Engineer: What is the target, and where does the binder sit?

Analyst: It is a MIP18 family-like domain-containing protein from Spirochaetia, possibly a single domain of it. The modelled site spans a helix, a neighbouring strand and nearby loops. All structures and outcomes here are predictions, and real binding may differ.

Engineer: The target sequence is: MSSLENSIDAKLRTILDPEVGLNIVDLGLVNRVSVKEGDIYIEMTLTSPGCPVGPLILEEVESTLKAEWPEYEVILSLVFDPPWSPERISQEGRKALQL

The starting nanobody is: QVQLQESGGGLVQAGGSLRLSCAASGRTSDIDSIGWFRKAPGKEREFVAAINWSDSSTYYADSVKGRFAFSRDNAKNTVYLQMNSLKPEDTAVYYCVAFVLEPISTRVELFRTYWGQGTQVTVSS

Folding the sequences together gives this model.
């Protein structure tokens, strides 16, 4: 992982899922972060395909990264195969949710 | 590929009401949801409300819950935001946004946003 990709990961940790109250990285919504030729690629999932706040989370990801790295285009894709499961919640996330 | 036209802004006294309209045109079949954001001078752009395109379920920012409500009428591809009990702090340019999930394979959707040009809402005390 590049230094830029680490910085992007840190910034994504500031974004919360408003239904769960946990940041999207610890919740396991971020599958992949990569940077290629002036573009930031984020592959994400959601806790379910019908998540009603899903588009709001995705918009916040896009706008947050664009504000920090305005010369990059943010390419945000959504995937559900494999589907999200609670096993994807990090140890820090489990502690924060008192699980 | 999606164009949005907002209308219904204006000047109103505190405690008053306005109804914003957002008409979508173009390639509307991929719209997942329509939302409203607002931008006041000296403040960051703020989420206001969103409505799911297919089932009309809604989500509101805490600051507007109970005062703002979405509706749809028989007019196709148009949503309305009823804004009641308006306060001076609701003064902003209101932007309609279409959230689009474009299928690029059987398992992957690309996220895109399309924004209107905005409509001014001014609430005087």
């Amino acid at each position: 992982m590049s230094s830029l990709e680490n910085s992007i990961d840190a910034k994504l940790r500031t974004i919360l899922d408003p239904e769960v109250g946990l940041n999207i990285v610890d919740l396991g919504l971020v599958n992949r972060v990569s940077v290629k030729e002036g573009d930031i690629y984020i592959e994400m999932t959601l806790t379910s395909p019908g998540c009603p706040v899903g588009p709001l989370i995705l918009e916040e990801v896009e706008s947050t990264l664009k504000a920090e790295w305005p010369e990059y285009e943010v390419i945000l894709s959504l995937v559900f195969d494999p589907p999200w499961s609670p096993e994807r919640i990090s140890q820090e996330g489990r502690k924060a949710l008192q699980l | 590929q999606v164009q949005l036209q907002e209308s219904g802004g204006g000047l109103v006294q505190a405690g008053g009401s306005l109804r914003l309209s957002c008409a979508a045109s173009g390639r509307t079949s991929d719209i997942d949801s329509i939302g409203w954001f607002r931008k006041a001078p000296g403040k960051e752009r703020e989420f206001v409300a969103a409505i799911n395109w297919s089932d009309s379920s809604t989500y509101y920012a805490d600051s507007v819950k109970g005062r703002f409500a979405f509706s749809r009428d028989n007019a196709k591809n148009t949503v309305y935001l009823q804004m009641n009990s308006l306060k001076p702090e609701d003064t902003a340019v209101y932007y309609c946004v279409a959230f689009v999930l474009e299928p690029i394979s059987t398992r992957v959707e690309l996220f895109r946003t399309y924004w209107g040009q905005g409509t001014q809402v001014t609430v005087s005390s």

Numbering is sequential along each chain, with no antibody scheme. The starting design is the current lead. With R107N, E109Y and T113K in CDR3, would it lose grip?

Analyst: No, its predicted grip stays about the same, so the lead stands. N107 gives up the salt bridge to target D81 but makes a backbone hydrogen bond with F80. Y109 packs against target F80, and K113 forms salt bridges with target E59 and E62. Gains and losses may cancel.

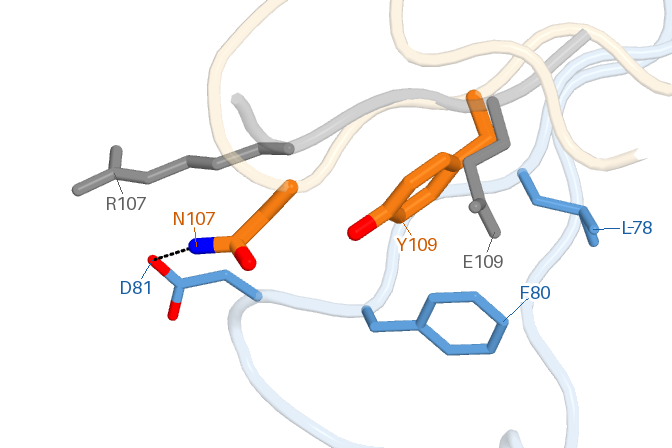
R107N and E109Y near target L78, F80 and D81, with old side chains gray, new ones orange and target residues blue. Each close-up shows one of several predicted models, with close polar atoms joined by dashes; the text goes by what most predictions agree on, which may be fewer bonds.

Engineer: Is the design with Y59R, F99Y and V108K worse at binding than the current lead?

Analyst: Yes, it is predicted to be far worse. In the lead, Y59 in CDR2 rests on target V53 and L56, while F99 and V108 in CDR3 touch target P55, E59 and V79. Adding charge at largely nonpolar contacts could be costly, but the variant has no reliable placement to show why.

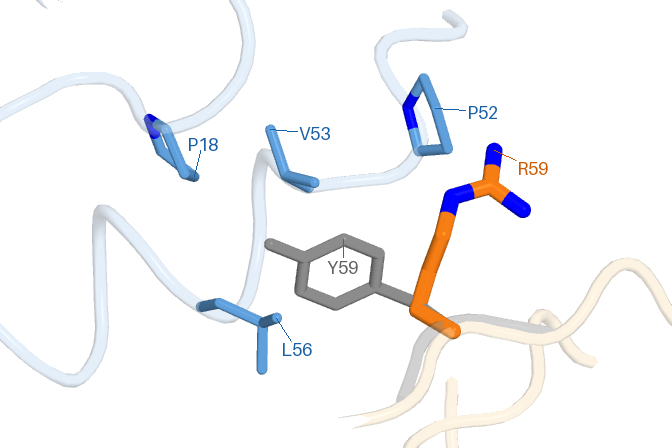
Y59R laid onto the earlier design's pose, near target P18, P52, V53 and L56.

Engineer: I'm thinking about E109Y alone. Worth it?

Analyst: Probably, yes. A gain in binding is predicted, and this becomes the current lead. Tyrosine keeps the backbone hydrogen bond with target L78 and adds packing against F80, whose ring likely suits an aromatic partner better than glutamate. The other two replacements in the first design apparently offset this benefit between them.

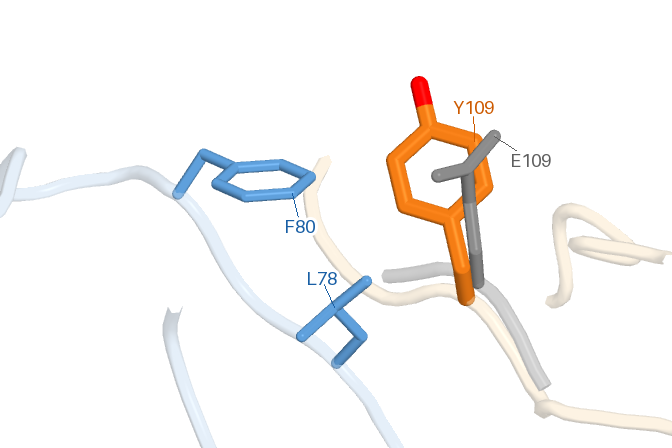
E109Y beside target L78 and F80.

Engineer: Would you keep or drop S57D with F99I?

Analyst: Drop it; predicted binding suffers badly. S57 in CDR2 only grazes target P52, and aspartate finds no stable contact. I99 still touches target P55 but no longer E59. The smaller side chain may underfill the space against the helix, though either replacement could be responsible.

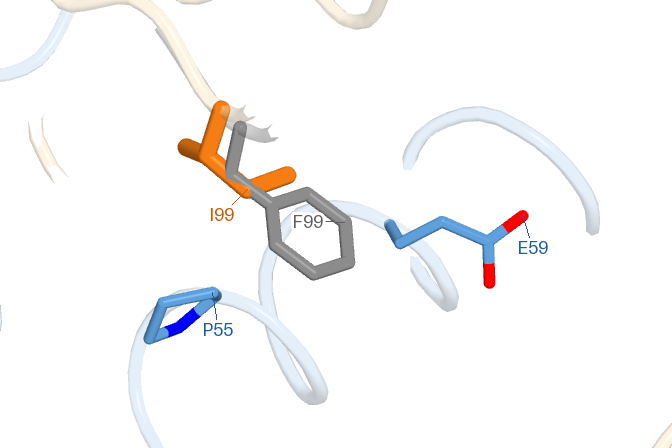
F99I beside target P55 and E59.

Engineer: Does L101W, in CDR3, show enhanced affinity over the current lead?

Analyst: No, predicted affinity is comparable, so L101 stays. Leucine touches target L78, while tryptophan also reaches L46, P49 and F80. There is evidently room for a large ring, but the contacts don't explain why it brings no gain.

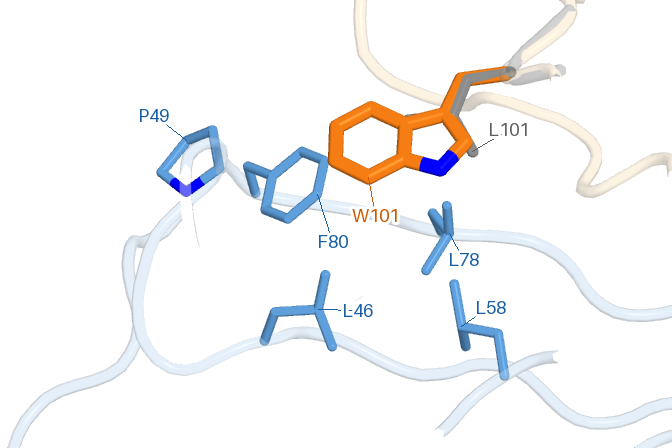
L101W among target L46, P49, L58, L78 and F80.

Engineer: With D32H and V108T, would the binder lose grip?

Analyst: No, its grip is expected to tighten, making this the current lead. D32 in CDR1 hardly reaches target P55, whereas histidine packs against P55 and G50 and hydrogen bonds to the P49 backbone. T108 touches target V79 as valine does, and binder L101 now reaches target F80. The histidine ring plausibly fits this loop better, but neither replacement is isolated.

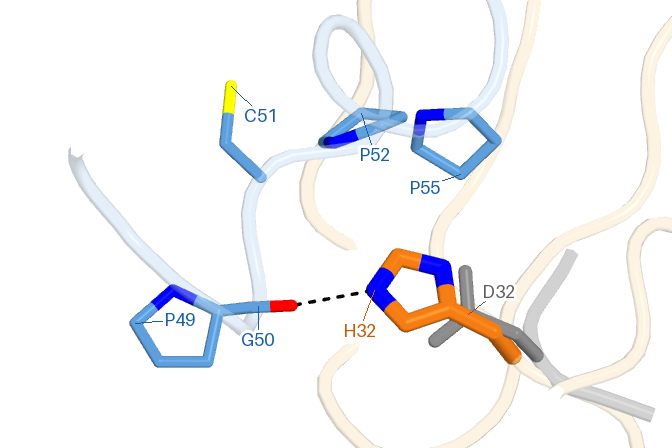
D32H beside target P49, G50, C51, P52 and P55.

Engineer: Is the design with F99N, R107N and Y109T worse than the current lead?

Analyst: Yes, far worse in the prediction, with no dependable binding arrangement. It removes the ring lying on target P55, L56 and E59, the ring against target F80, and the charge paired with target D81. Small polar side chains probably cannot replace all that.

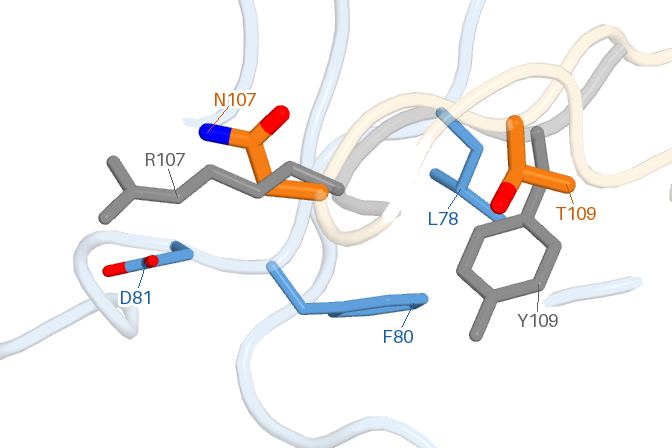
R107N and Y109T near target L78, F80 and D81.

Engineer: What about R107K with T113D? Worth it?

Analyst: Probably not; binding is predicted to fall. K107 contacts target F80 and D81 but lacks arginine's salt bridge, despite its positive charge. D113 replaces a marginal contact with a negative charge near target E59 and E62, which likely repel it. Binder H32 also loses target P49 and G50.

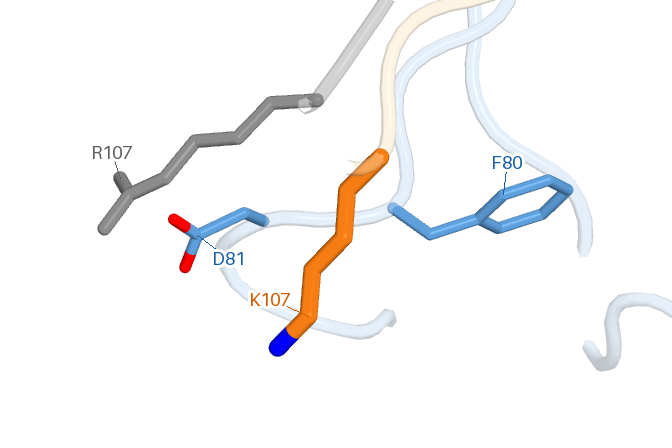
R107K beside target F80 and D81.

Engineer: S33K with R107H: keep or drop?

Analyst: Drop it; modelled binding falls sharply. S33 in CDR1 skims target P52 and P55. Lysine packs against P55, but neighbouring binder H32 loses its contacts, perhaps through crowding. H107, shorter than arginine and mostly neutral, touches target D81 without a salt bridge.

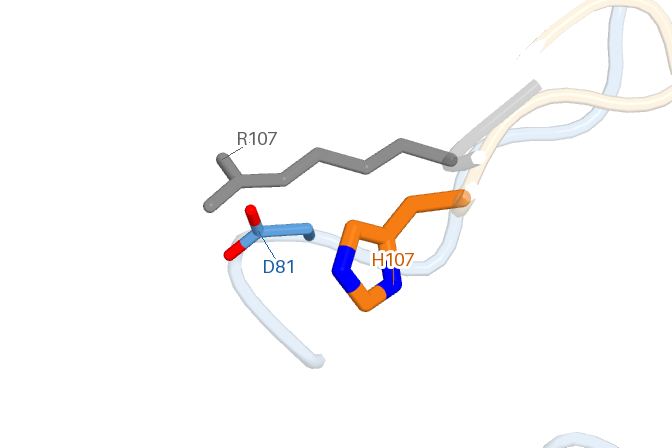
R107H beside target D81.

Engineer: Do I51F and Y109M enhance affinity over the current lead?

Analyst: No, predicted affinity is diminished. M109 retains the backbone bond to target L78 but loses the F80 packing. In CDR2, I51 brushes target P52, and phenylalanine makes no lasting contact. Binder H32 and N52 also lose their hydrogen bonds to the target loop at P49 and G50, so both regions may contribute.

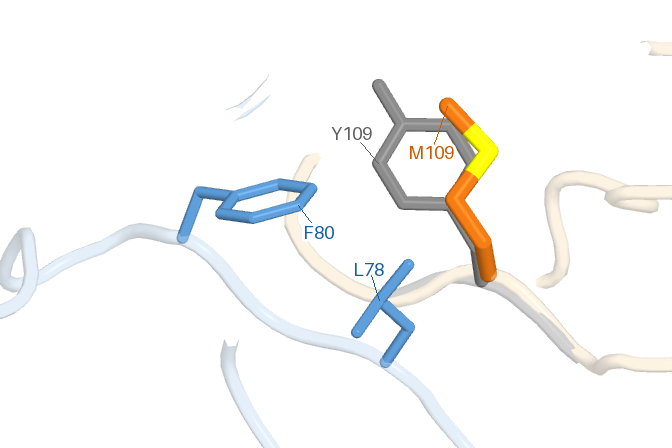
Y109M beside target L78 and F80.

Engineer: Would F99N with L101Y loosen the grip?

Analyst: Yes, considerably, according to the prediction. N99 keeps target P55 but loses L56 and E59. Y101 keeps target L78 and trades F80 for P55 and L58. Binder H32 and N52 again lose their hydrogen bonds. Since position 101 tolerates tryptophan, I suspect the missing ring at 99, although a tyrosine hydroxyl could also sit poorly among nonpolar residues.

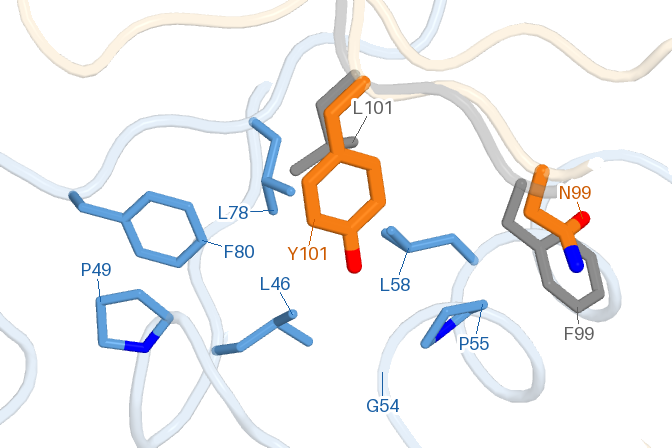
L101Y and F99N near target L46, P55, L58, L78 and F80.

Engineer: Is Y59A with T108L worse than the current lead?

Analyst: Yes, it is predicted to bind less well. Alanine is too short to cover target V53 and L56 as tyrosine does, and L108 touches target S77 instead of V79. Binder F47 and A50 pick up contacts with target V53 and P52, apparently without making up the loss.

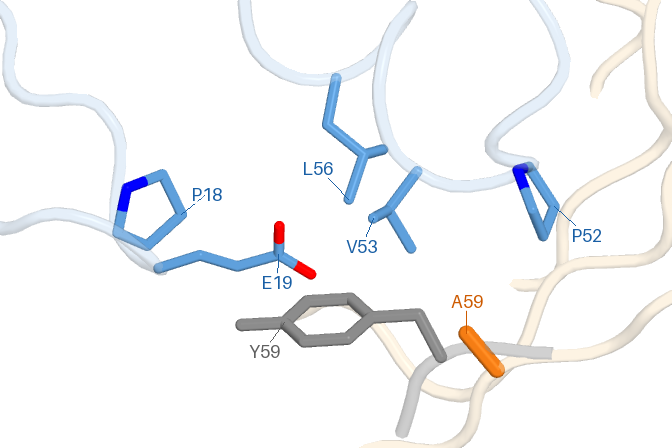
Y59A near target P18, E19, P52, V53 and L56.

Engineer: Are N52R in CDR2 and F111Y in CDR3 worth making?

Analyst: Probably not; a large fall in binding is predicted. R52 preserves asparagine's hydrogen bond to the target G50 backbone, but binder H32 loses target P49 and G50. Y111 keeps the backbone bond to target L76 and adds hydrogen bonds to E59, while losing P55. The bulkier side chains may disturb the fit more than the new bonds repay.

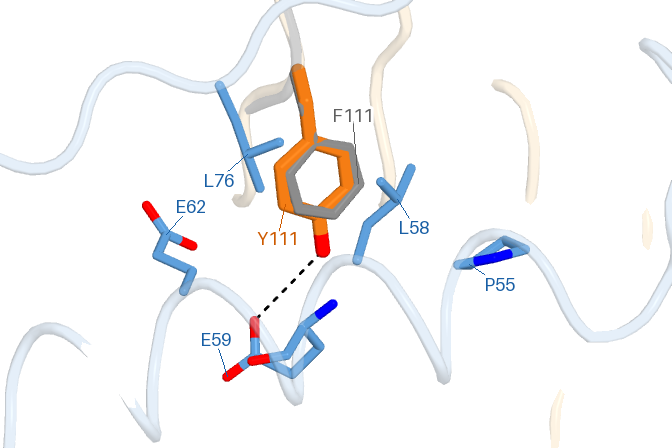
F111Y among target P55, L58, E59, E62 and L76.

Engineer: Would you keep F99W with Y109L?

Analyst: Drop it; binding is expected to suffer. W99 touches only target P55, losing L56 and E59, so a bigger ring seems no substitute for phenylalanine. L109 retains tyrosine's contacts with target L78 and F80, but binder L101 loses F80.

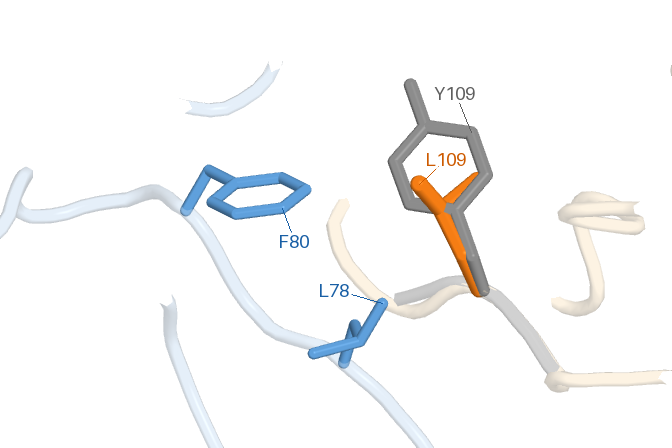
Y109L beside target L78 and F80.

Engineer: Does H32D with N52T enhance affinity?

Analyst: No, predicted affinity is comparable, and the current lead stands. Both positions lose their hydrogen bonds to the target loop and make only glancing contact. Binder R107 exchanges its salt bridge with target D81 for backbone bonding and packing with F80. The contacts don't fully explain the tie, which cautions against treating H32 or those loop bonds as essential.

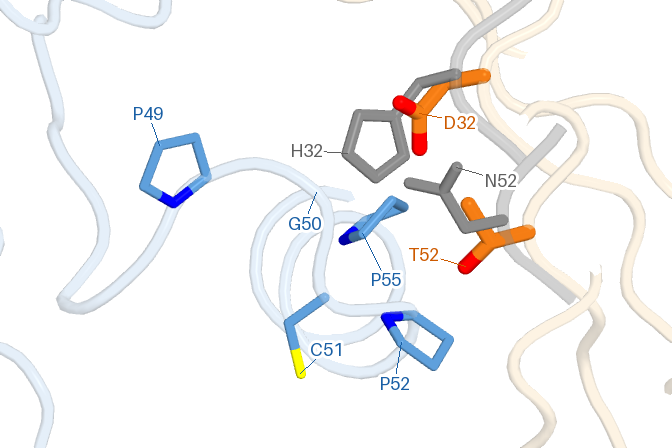
H32D and N52T near target P49, G50, C51, P52 and P55.

Engineer: With R107I, L110E and T113S, all in CDR3, would the binder lose grip?

Analyst: Yes, its modelled grip loosens. I107 touches target D81 but cannot pair with its charge. E110, like leucine, scarcely meets target I75 and L76. S113 gains a hydrogen bond to target E59, evidently too little to offset the combined changes.

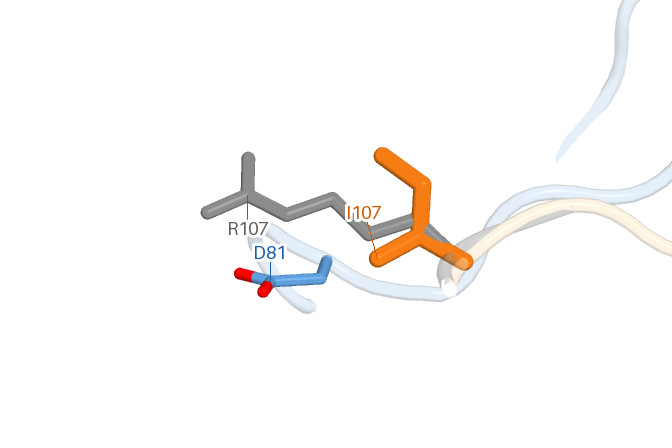
R107I beside target D81.

Engineer: Is the design with S33T, L101F and T113K worse than the current lead?

Analyst: No, it is predicted to be better, and all three replacements carry forward. T33 turns a faint contact with target P52 into packing. F101 keeps target L78 and F80 and adds L46, P55 and L58, a nonpolar cluster suited to its ring. K113 forms salt bridges with target E59 and E62, which threonine cannot do. Their separate contributions are unknown.

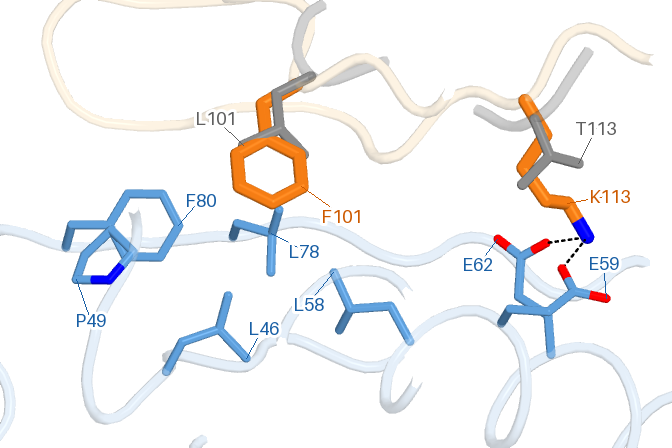
L101F and T113K among target L46, P49, L58, E59, E62, L78 and F80.

Engineer: Which design is best overall?

Analyst: That one, with D32H, S33T, L101F, V108T, E109Y and T113K. It is predicted to bind far better than the start, with a confidently modelled interface.

Its sequence is: QVQLQESGGGLVQAGGSLRLSCAASGRTSDIHTIGWFRKAPGKEREFVAAINWSDSSTYYADSVKGRFAFSRDNAKNTVYLQMNSLKPEDTAVYYCVAFVFEPISTRTYLFRKYWGQGTQVTVSS

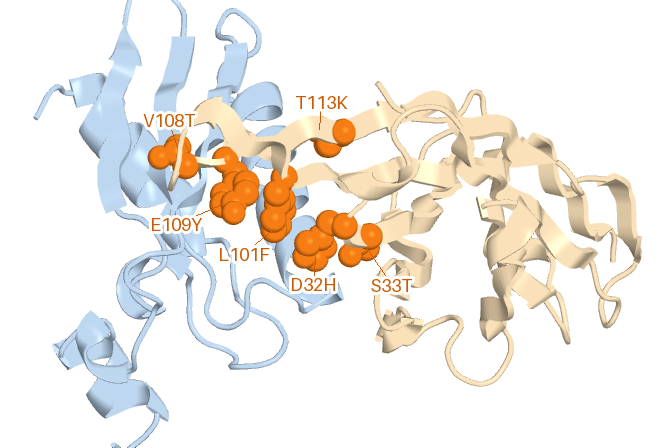
The final complex, with the target pale blue, the binder pale orange and side chains differing from the start as orange spheres.

Engineer: So what does this target want from a binder?

Analyst: The predictions favor aromatic packing with complementary charges alongside. Binder F37, F47, Y59 and F99 cover the target helix around V53, P55, L56 and E59, while F101 and F111 lie between helix and strand. The backbones of binder 109 and 111 pair with target L78 and L76. Tyrosine at 109, against target F80, is the only replacement predicted to help on its own.

They also favor arginine at 107 for target D81, lysine at 113 for target E59 and E62, and threonine at 33 and 108, though these come from combined replacements. Binder H32 and N52 bond to the target loop but appear replaceable together.

Avoid replacing F99, since every design doing so fares worse, always with other changes present. The predictions also discourage stripping the ring from binder 59 or 109, putting long positive side chains at 33 or 52, and placing an acid at 113. Extra contacts alone do not guarantee a predicted gain.